# Tuning an antibody against a MerR family regulator

The starting design is an antibody Fv that sits on a largely helical face of a MerR family transcriptional regulator from Bacteroidota. None of these binders has been made or tested; structures and binding effects alike are computed.

Target: MSVSEKEETKKLFFTISEVSEMFELNASTLRFWEKEFELLKPSKNKKGNRTFTQKDIDYISKIVELVKQKGFTIQGAKEQLKKGGTGTQTLSNTAEVIAKLHSIKNKLIDLKDKI

Starting design: VH: QVQLTESGPGLVAPSQSLSITCTVSGFSLTDHFIHWVRQPPGKGLEWLVVILSDGNTRYNSALKSRLSISKDNSKSQVFLKMNSLQTDDTAMYYCARSGLDSYWGQGTTLTVSS VL: DIELTQSPATLSVTPGDSVSLSCRASQSIFYFLHWYQQKSHESPRLLIKYASSLESGIPSRFSGSGSGTDFTLSINSVETEDFGMYFCQQSYSSPRTFGGGTKLEIK

The two are predicted to dock like this:
Amino acid sequence: MSVSEKEETKKLFFTISEVSEMFELNASTLRFWEKEFELLKPSKNKKGNRTFTQKDIDYISKIVELVKQKGFTIQGAKEQLKKGGTGTQTLSNTAEVIAKLHSIKNKLIDLKDKI
Amino acid sequence: QVQLTESGPGLVAPSQSLSITCTVSGFSLTDHFIHWVRQPPGKGLEWLVVILSDGNTRYNSALKSRLSISKDNSKSQVFLKMNSLQTDDTAMYYCARSGLDSYWGQGTTLTVSS
Amino acid sequence: DIELTQSPATLSVTPGDSVSLSCRASQSIFYFLHWYQQKSHESPRLLIKYASSLESGIPSRFSGSGSGTDFTLSINSVETEDFGMYFCQQSYSSPRTFGGGTKLEIK
Repeated sequence: MSVSEKEETKKLFFTISEVSEMFELNASTLRFWEKEFELLKPSKNKKGNRTFTQKDIDYISKIVELVKQKGFTIQGAKEQLKKGGTGTQTLSNTAEVIAKLHSIKNKLIDLKDKI
Repeated sequence: QVQLTESGPGLVAPSQSLSITCTVSGFSLTDHFIHWVRQPPGKGLEWLVVILSDGNTRYNSALKSRLSISKDNSKSQVFLKMNSLQTDDTAMYYCARSGLDSYWGQGTTLTVSS
Repeated sequence: DIELTQSPATLSVTPGDSVSLSCRASQSIFYFLHWYQQKSHESPRLLIKYASSLESGIPSRFSGSGSGTDFTLSINSVETEDFGMYFCQQSYSSPRTFGGGTKLEIK
């Protein structure tokens, strides 16, 4: 039984352009996140071009969720992902950051109401 | 105020070529992707092509031999060309900015008829 | 190409009802699924991005859920302005594809 070519050529690697399209992010943003997030380390091929695996894409999706959907700063997202993404936190620094952000958010809401 | 506006010829004869322009305002083409999508009357949406912020392109493979896309960042314009038009190319043609903060033009109707 | 199958094709409801619209992908697209609304003679309007993220300016009665192959758009307490067509669209791989749509109509 020959294995169908439609099953055996599952795409394993993605270019930076493909990843940019998936997330609608500029390649410059992806390169910046590569520098900021230690676990985002796509390999480079023989020509020096970045190649992303599904694991890299999954990690980027977690960054997108934290930064774009939940409003974390880059630093806050780094701290969350360093804990392994379980959602459980030791809260000393995180609680202080959240309290400061909440205070800033309330001040911004007050300012917005003055429009 | 982000705006996209399509302009095109409206009516074209079969076998001729189409050129549609998307003029954008409120943002830079160097920072965003522009998609072209068409919708035949009473039918669903068909993705045609994207031009990325850096100028790289991706085409619908079924239409690639007849499509080309380019842009002029300084004029804030994106150009779609389609060759060898047939009557089933009759549709509303939209340009749109990316899915993260999606903005669509109002569309321009293309009718391909003798 | 990744095929998106929307169901039902038509959903007839009374304002105030809560509804769910389904989109099924022919292979896993993780969360790279977006929901659009299109009213008669208008351009599509993005409602939900990345399966569950509500677009700015969209009422909170809209929500999205799902991952992998099965996705749901939910509308809690349908309002009269919600009637129209709903499309899902995937951005996981090229070419981008749309579902065939679900018509939400007044009963």

Binder residues carry HC (heavy chain) or LC (light chain), and unlabelled residues are the target's. Numbering is sequential along each chain.

HC Phe33 lies against Ser20, Glu24 and Leu25, while HC His35 and HC Ser53 hydrogen-bond to Glu24 and Asn26, respectively. HC Arg58 forms salt bridges with Glu18 and Glu21, and LC Arg96 with Glu21 and Glu24. LC aromatic rings cover Met22, Phe23, Gln54, Ile57 and Ser61.

Each round is compared with the baseline, the best design so far.

## The aromatic rings around Met22 and Phe23

Round 1: What does LC F32Q + LC S53A do?

Prediction: Computed binding holds level, and the baseline stays. LC Gln32 keeps the ring's contacts with Met22 and Phe23 but loses Ile57, while LC position 53 only grazes Q69's side of the site either way. The shifted pose adds a backbone hydrogen bond from HC Gly99 to Glu24, which may compensate.

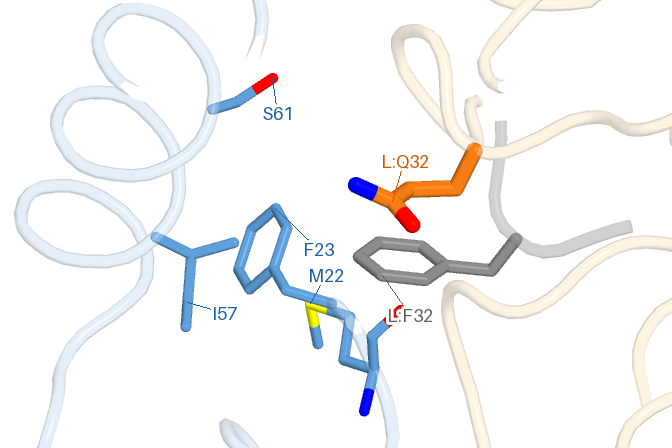
LC F32Q near Met22, Phe23 and Ile57, with the old side chain gray, the new one orange and target residues blue. Here and below, any dashes link polar atoms that lie close in one sampled model; only those that persist from model to model count as bonds in the text.

Round 2: How about HC T57Q + LC F32Q?

Prediction: The pair is predicted to be tolerated, but is not kept. HC position 57 has no stable contact before or after. LC Gln32 now holds only Phe23, while a shift brings HC Trp47 against Glu21 and LC Tyr50 against Val64.

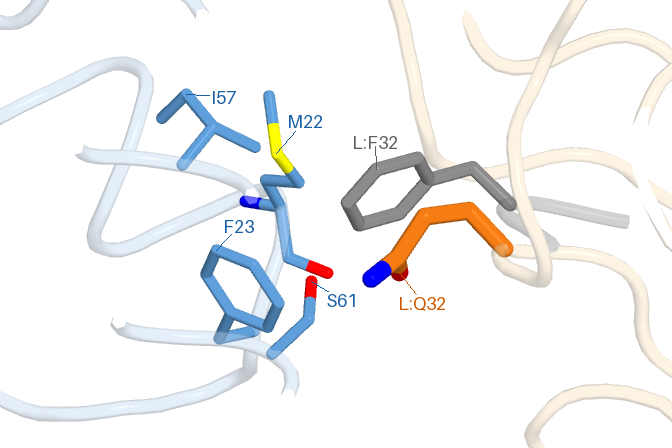
LC F32Q with Met22, Phe23, Ile57 and Ser61.

Round 3: What follows from LC Y50E + LC S91F?

Prediction: The modelled interaction gets weaker, so both are dropped. LC Glu50 loses tyrosine's packing and backbone hydrogen bond at Phe23. LC Phe91 rests on Met22 instead of bonding to its backbone, and the pose moves. Leaving those backbone groups without their partners is a plausible cost.

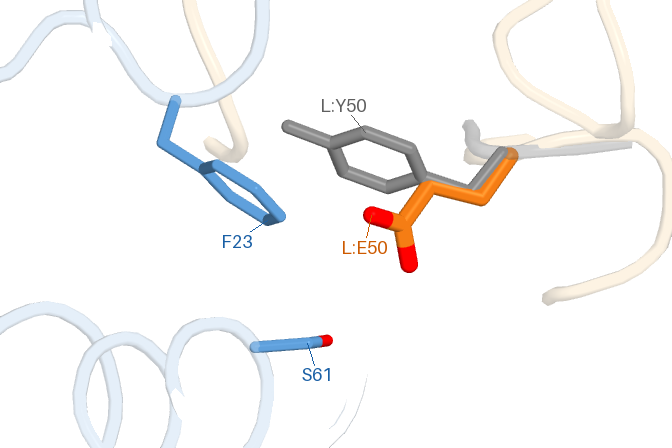
LC Y50E beside Phe23 and Ser61.

Round 4: And HC V50N + LC S91M?

Prediction: Expected affinity barely changes, and the baseline stands. LC Met91 gives up the bond to the Met22 backbone, while HC Asn50 hydrogen-bonds to Glu21, which valine only brushes. One polar contact may offset the other.

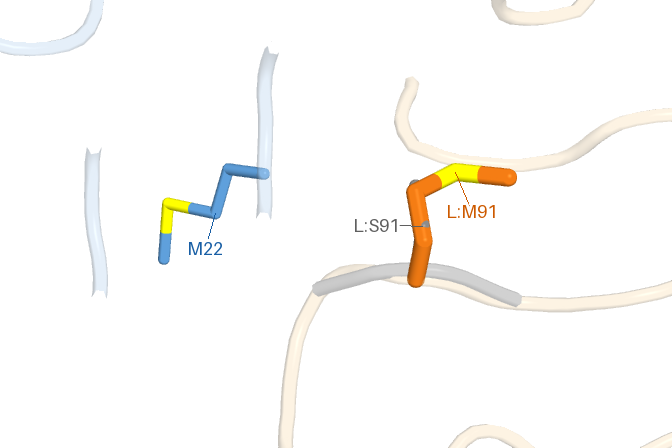
LC S91M next to Met22.

Round 5: How does HC F33Q + LC F32L fare?

Prediction: Computed binding is about the same, so neither is adopted. HC Gln33 keeps Glu24, loses Leu25 and trades packing on Ser20 for a bond to its backbone. LC Leu32 covers Met22 and Phe23 in the shifted pose but misses Ile57.

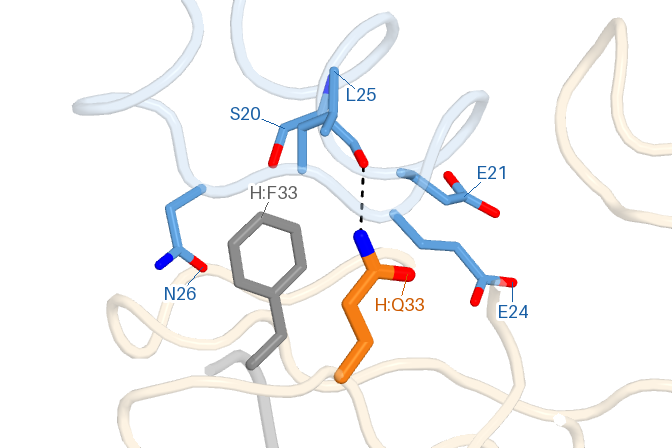
HC F33Q among Ser20, Glu24 and Leu25.

Round 6: What happens with LC Y31F + LC Y92N?

Prediction: The pair is expected to reduce affinity and is discarded. Lacking a hydroxyl, LC Phe31 loses the hydrogen bonds to Ser61. The small LC Asn92 keeps neither the Met22 packing nor the Gln54 bond, and the pose shifts. Either mutation could be responsible.

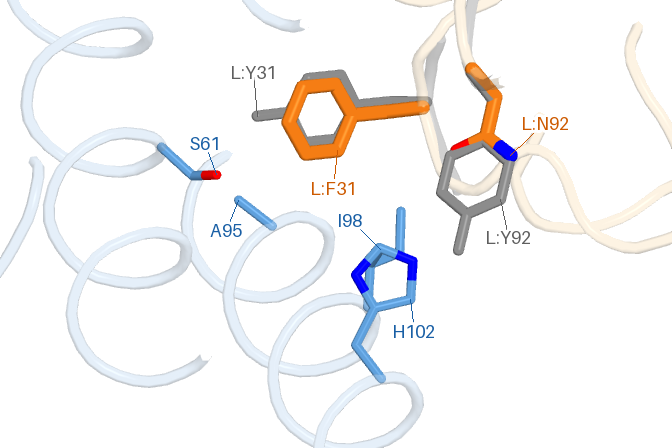
LC Y31F + LC Y92N, shown with Ser61, Ala95, Ile98 and His102.

Round 7: What of HC F33I + LC Y92M?

Prediction: Computed binding goes down sharply, and the baseline stays. The mutations remove the HC ring on Ser20, Glu24 and Leu25 and the LC ring on Met22. No reliable pose emerges, so the new contacts are unknown.

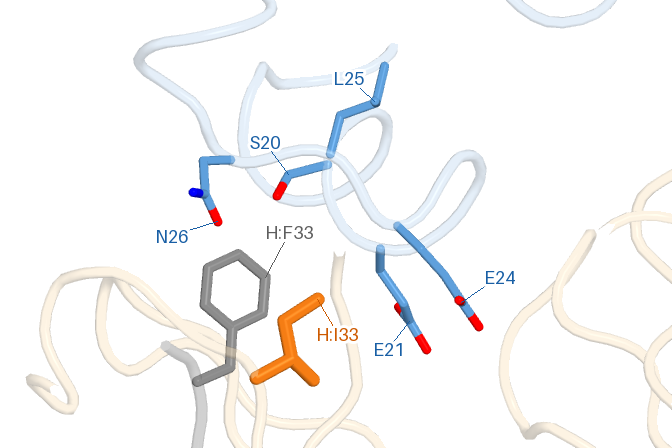
HC F33I with Ser20, Glu24 and Leu25.

Round 8: Where does LC Y31R + LC F32V lead?

Prediction: Both together are predicted to be tolerated, though not retained. LC Arg31 loses Ser61 and finds no steady partner, and LC Val32 keeps only Met22 as the pose moves. The contacts do not explain why this costs so little.

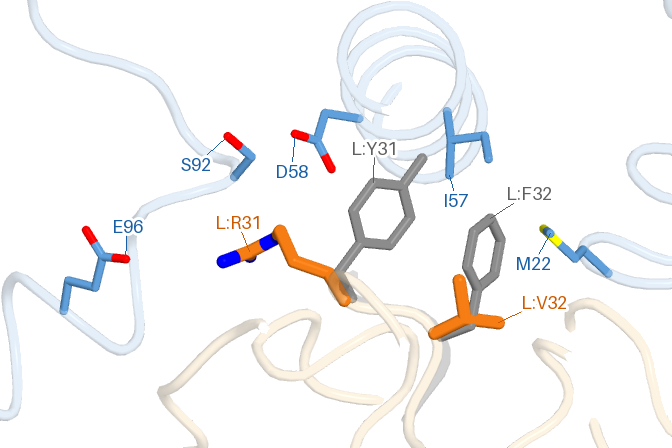
LC Y31R + LC F32V with Met22, Ile57 and Asp58.

## The Gln54 to Lys68 helix and the acidic patch

Round 9: What does HC L100F + LC F30Q bring?

Prediction: The modelled interaction gets stronger, making this the new baseline. HC Leu100 only skims Phe23, whereas the larger phenylalanine reaches Leu25, Val64 and Lys68 in a shifted pose. LC Gln30 replaces packing on Gln54 with a hydrogen bond. A ring on nonpolar surface and an amide facing an amide could each help.

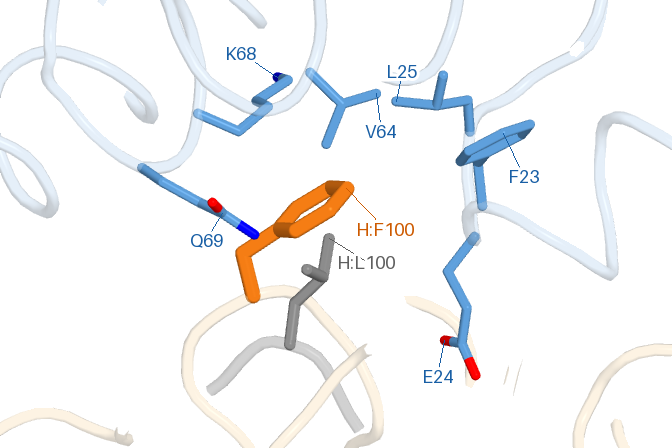
HC L100F near Phe23, Leu25, Val64 and Lys68.

Round 10: How about LC S56D + LC Y92D?

Prediction: This is predicted to diminish binding and is set aside. LC Tyr92 now lies against Phe14 and Met22, a hydrophobic patch that probably suits a short, charged aspartate poorly; the replacement only grazes Met22. LC position 56 goes from no stable contact to brushing Lys105.

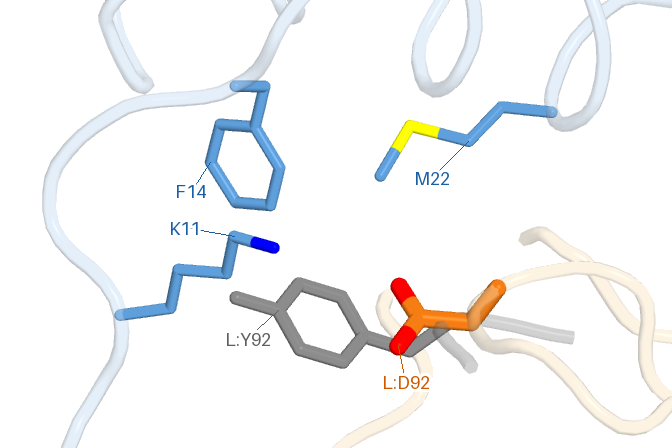
LC Y92D beside Lys11, Phe14 and Met22.

Round 11: What comes of HC L52R + LC Y31F?

Prediction: Computed binding goes up, and both mutations join the baseline. HC Leu52 hardly reaches Ser20, but the long, positive arginine hydrogen-bonds to Ser17 and forms a salt bridge with Glu21. LC Phe31 loses tyrosine's current bond to Asp58, keeps Ser61 and adds Phe23. The same LC mutation appears in round 6, so its partner or background seems to matter.

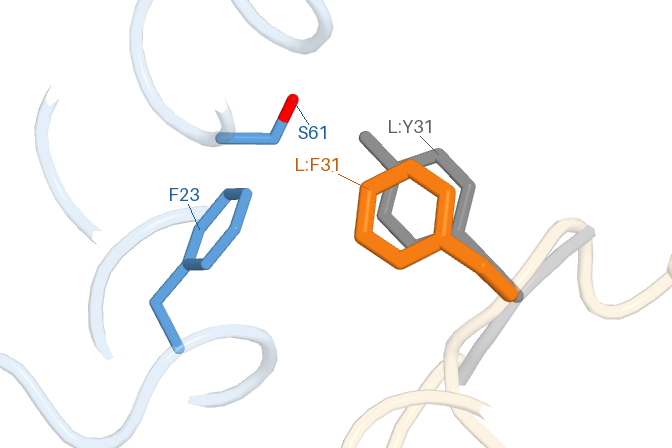
LC Y31F with Phe23 and Ser61.

Round 12: And HC R52L + HC S98R?

Prediction: Expected affinity is essentially unchanged, and the baseline holds. HC Leu52 merely rests on Glu21, losing the salt bridge and the Ser17 bonds. HC Arg98 turns serine's faint contact with Glu24 into a salt bridge, so one charge pair may substitute for another.

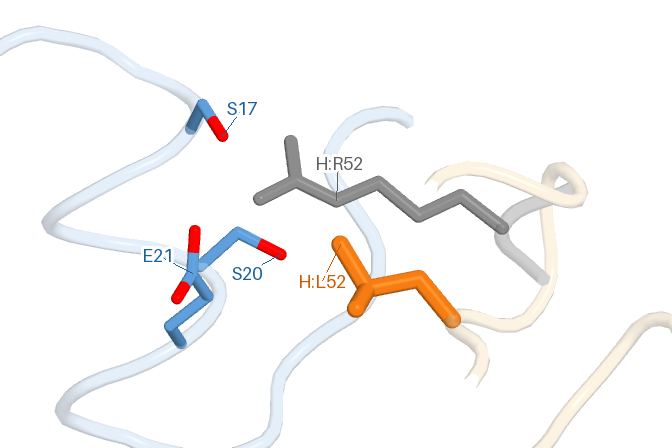
HC R52L near Ser17, Ser20 and Glu21.

Round 13: What does LC F31Y + LC Y50F change?

Prediction: Computed binding hardly moves, and neither is kept. LC Tyr31 regains its Asp58 bond but leaves Phe23. LC Phe50 still covers Phe23 without the backbone bond, and HC Arg58 loses its Glu21 salt bridge. Alongside round 3, this hints that LC position 50 needs its ring more than its hydroxyl.

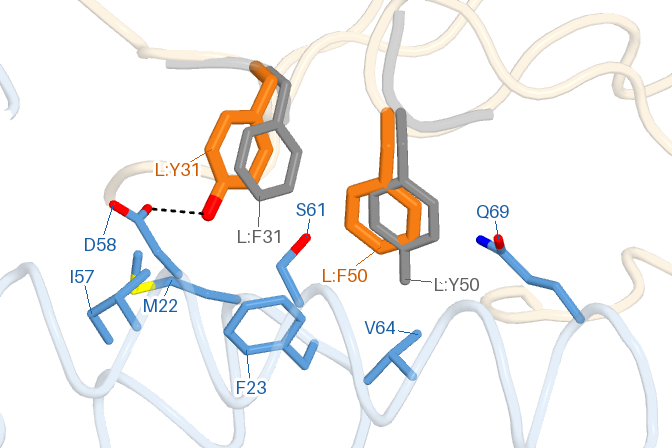
LC F31Y + LC Y50F with Phe23, Asp58 and Ser61.

Round 14: How does HC F100Q + LC S91Y fare?

Prediction: The pair is predicted to be damaging and is dropped. HC Gln100 keeps the Lys68 contact and bonds to the Phe23 backbone, while LC Tyr91 loses serine's bond to the Met22 backbone. Round 4 tolerates losing that bond, so aromatic bulk here or the missing HC ring may matter more.

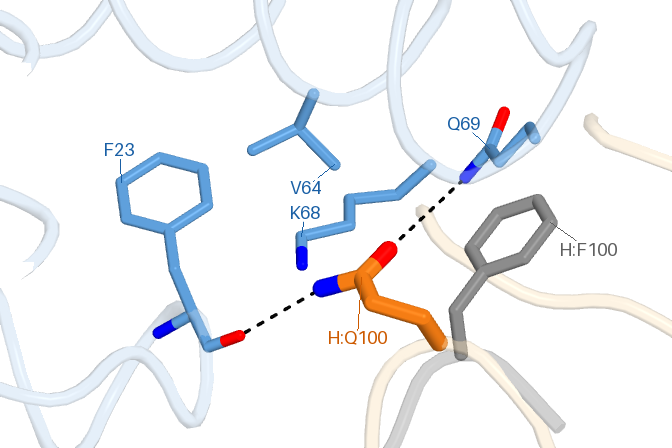
HC F100Q near Phe23, Val64 and Lys68.

## The Glu24 to Asn26 loop and its neighbours

Round 15: What follows from HC H35N + HC S53L?

Prediction: The modelled interaction gets weaker, leaving the baseline in place. The shorter HC Asn35 loses histidine's bond to Glu24, and HC Leu53 touches Asn26 without hydrogen-bonding. New Glu24 contacts from HC Ser98 and HC Gly99 apparently fail to compensate.

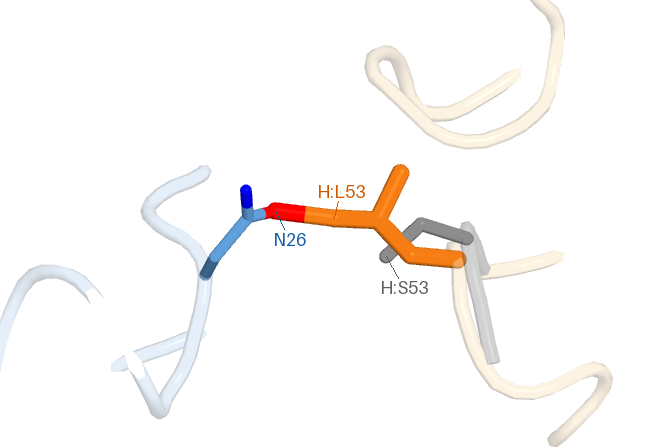
HC S53L beside Asn26.

Round 16: What about LC F32L + LC L54F?

Prediction: This is expected to reduce affinity greatly and is rejected. LC Leu32 loses only Ile57, as in the tolerated round 5, and LC position 54 has no steady target contact in either form. The contacts leave so large a drop unexplained.

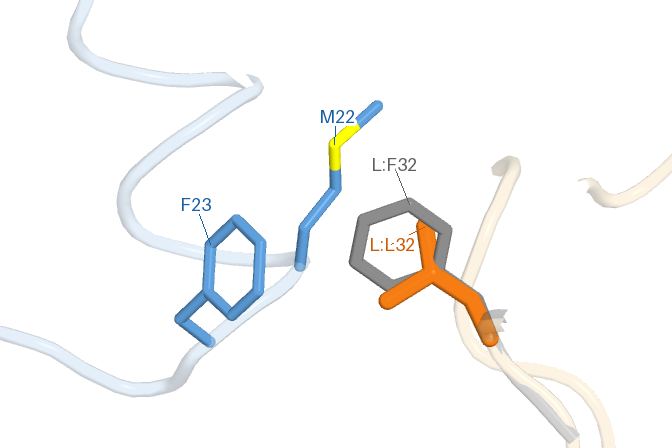
LC F32L with Met22 and Phe23.

Round 17: What happens with HC D31T + HC S53Y?

Prediction: Computed binding stays about level, and the baseline remains. HC Tyr53 trades the Asn26 hydrogen bond for packing and a bond to the Ala27 backbone, perhaps an even exchange. HC position 31 still just brushes Asn26, and HC Arg52 loses its bond to the Ser17 backbone.

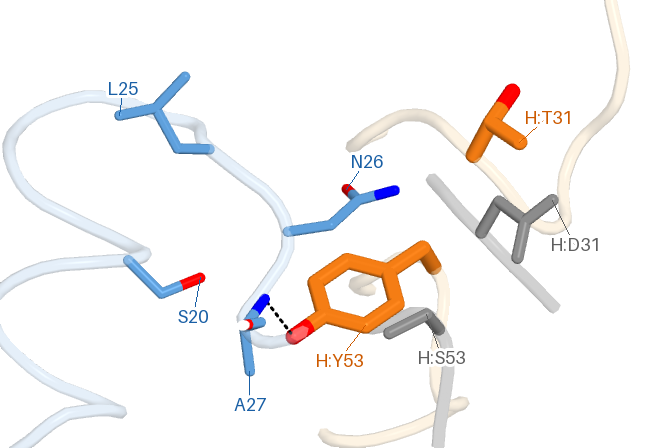
HC D31T + HC S53Y near Ser20, Leu25, Asn26 and Ala27.

## The whole interface

The best design comes from round 11 and carries HC L52R + HC L100F + LC F30Q + LC Y31F. Its predicted binding is far stronger than the starting design's, with moderate confidence in the modelled interface.

Final design: VH: QVQLTESGPGLVAPSQSLSITCTVSGFSLTDHFIHWVRQPPGKGLEWLVVIRSDGNTRYNSALKSRLSISKDNSKSQVFLKMNSLQTDDTAMYYCARSGFDSYWGQGTTLTVSS VL: DIELTQSPATLSVTPGDSVSLSCRASQSIQFFLHWYQQKSHESPRLLIKYASSLESGIPSRFSGSGSGTDFTLSINSVETEDFGMYFCQQSYSSPRTFGGGTKLEIK

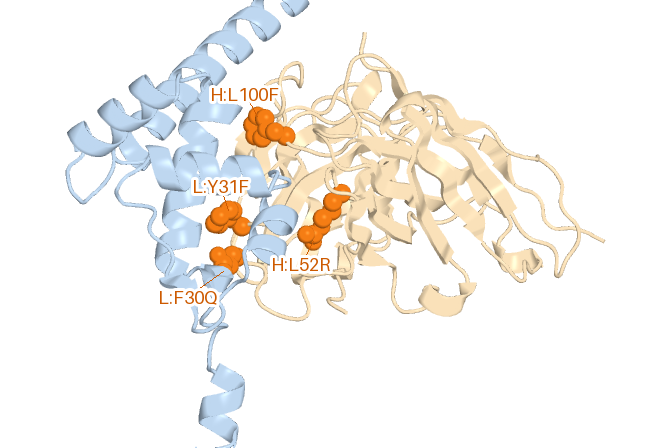
The final complex, with the target pale blue, the binder pale orange and side chains that differ from the start as orange spheres.

The predictions favor positive and hydrogen-bonding side chains at the target's acidic patch: HC Arg52, HC Arg58 and LC Arg96 around Glu21, with HC His35 and LC Arg96 at Glu24. On nonpolar surface they favor rings: LC Tyr92 over Phe14 and Met22, LC Tyr50 over Phe23, and HC Phe100 against Lys68. Polar LC Gln30, LC Ser91 and HC Ser53 supply bonds to Gln54, the Met22 backbone and Asn26, respectively. LC position 31 accepts either phenylalanine or tyrosine, and LC position 32 is often, though not always, forgiving.

The predictions discourage replacing LC Tyr92, placing an aromatic at LC position 91 or an acid at LC position 50, removing the HC His35 and HC Ser53 bonds together, and combining LC F32L + LC L54F. Because every round pairs two mutations, each single-position preference remains an inference.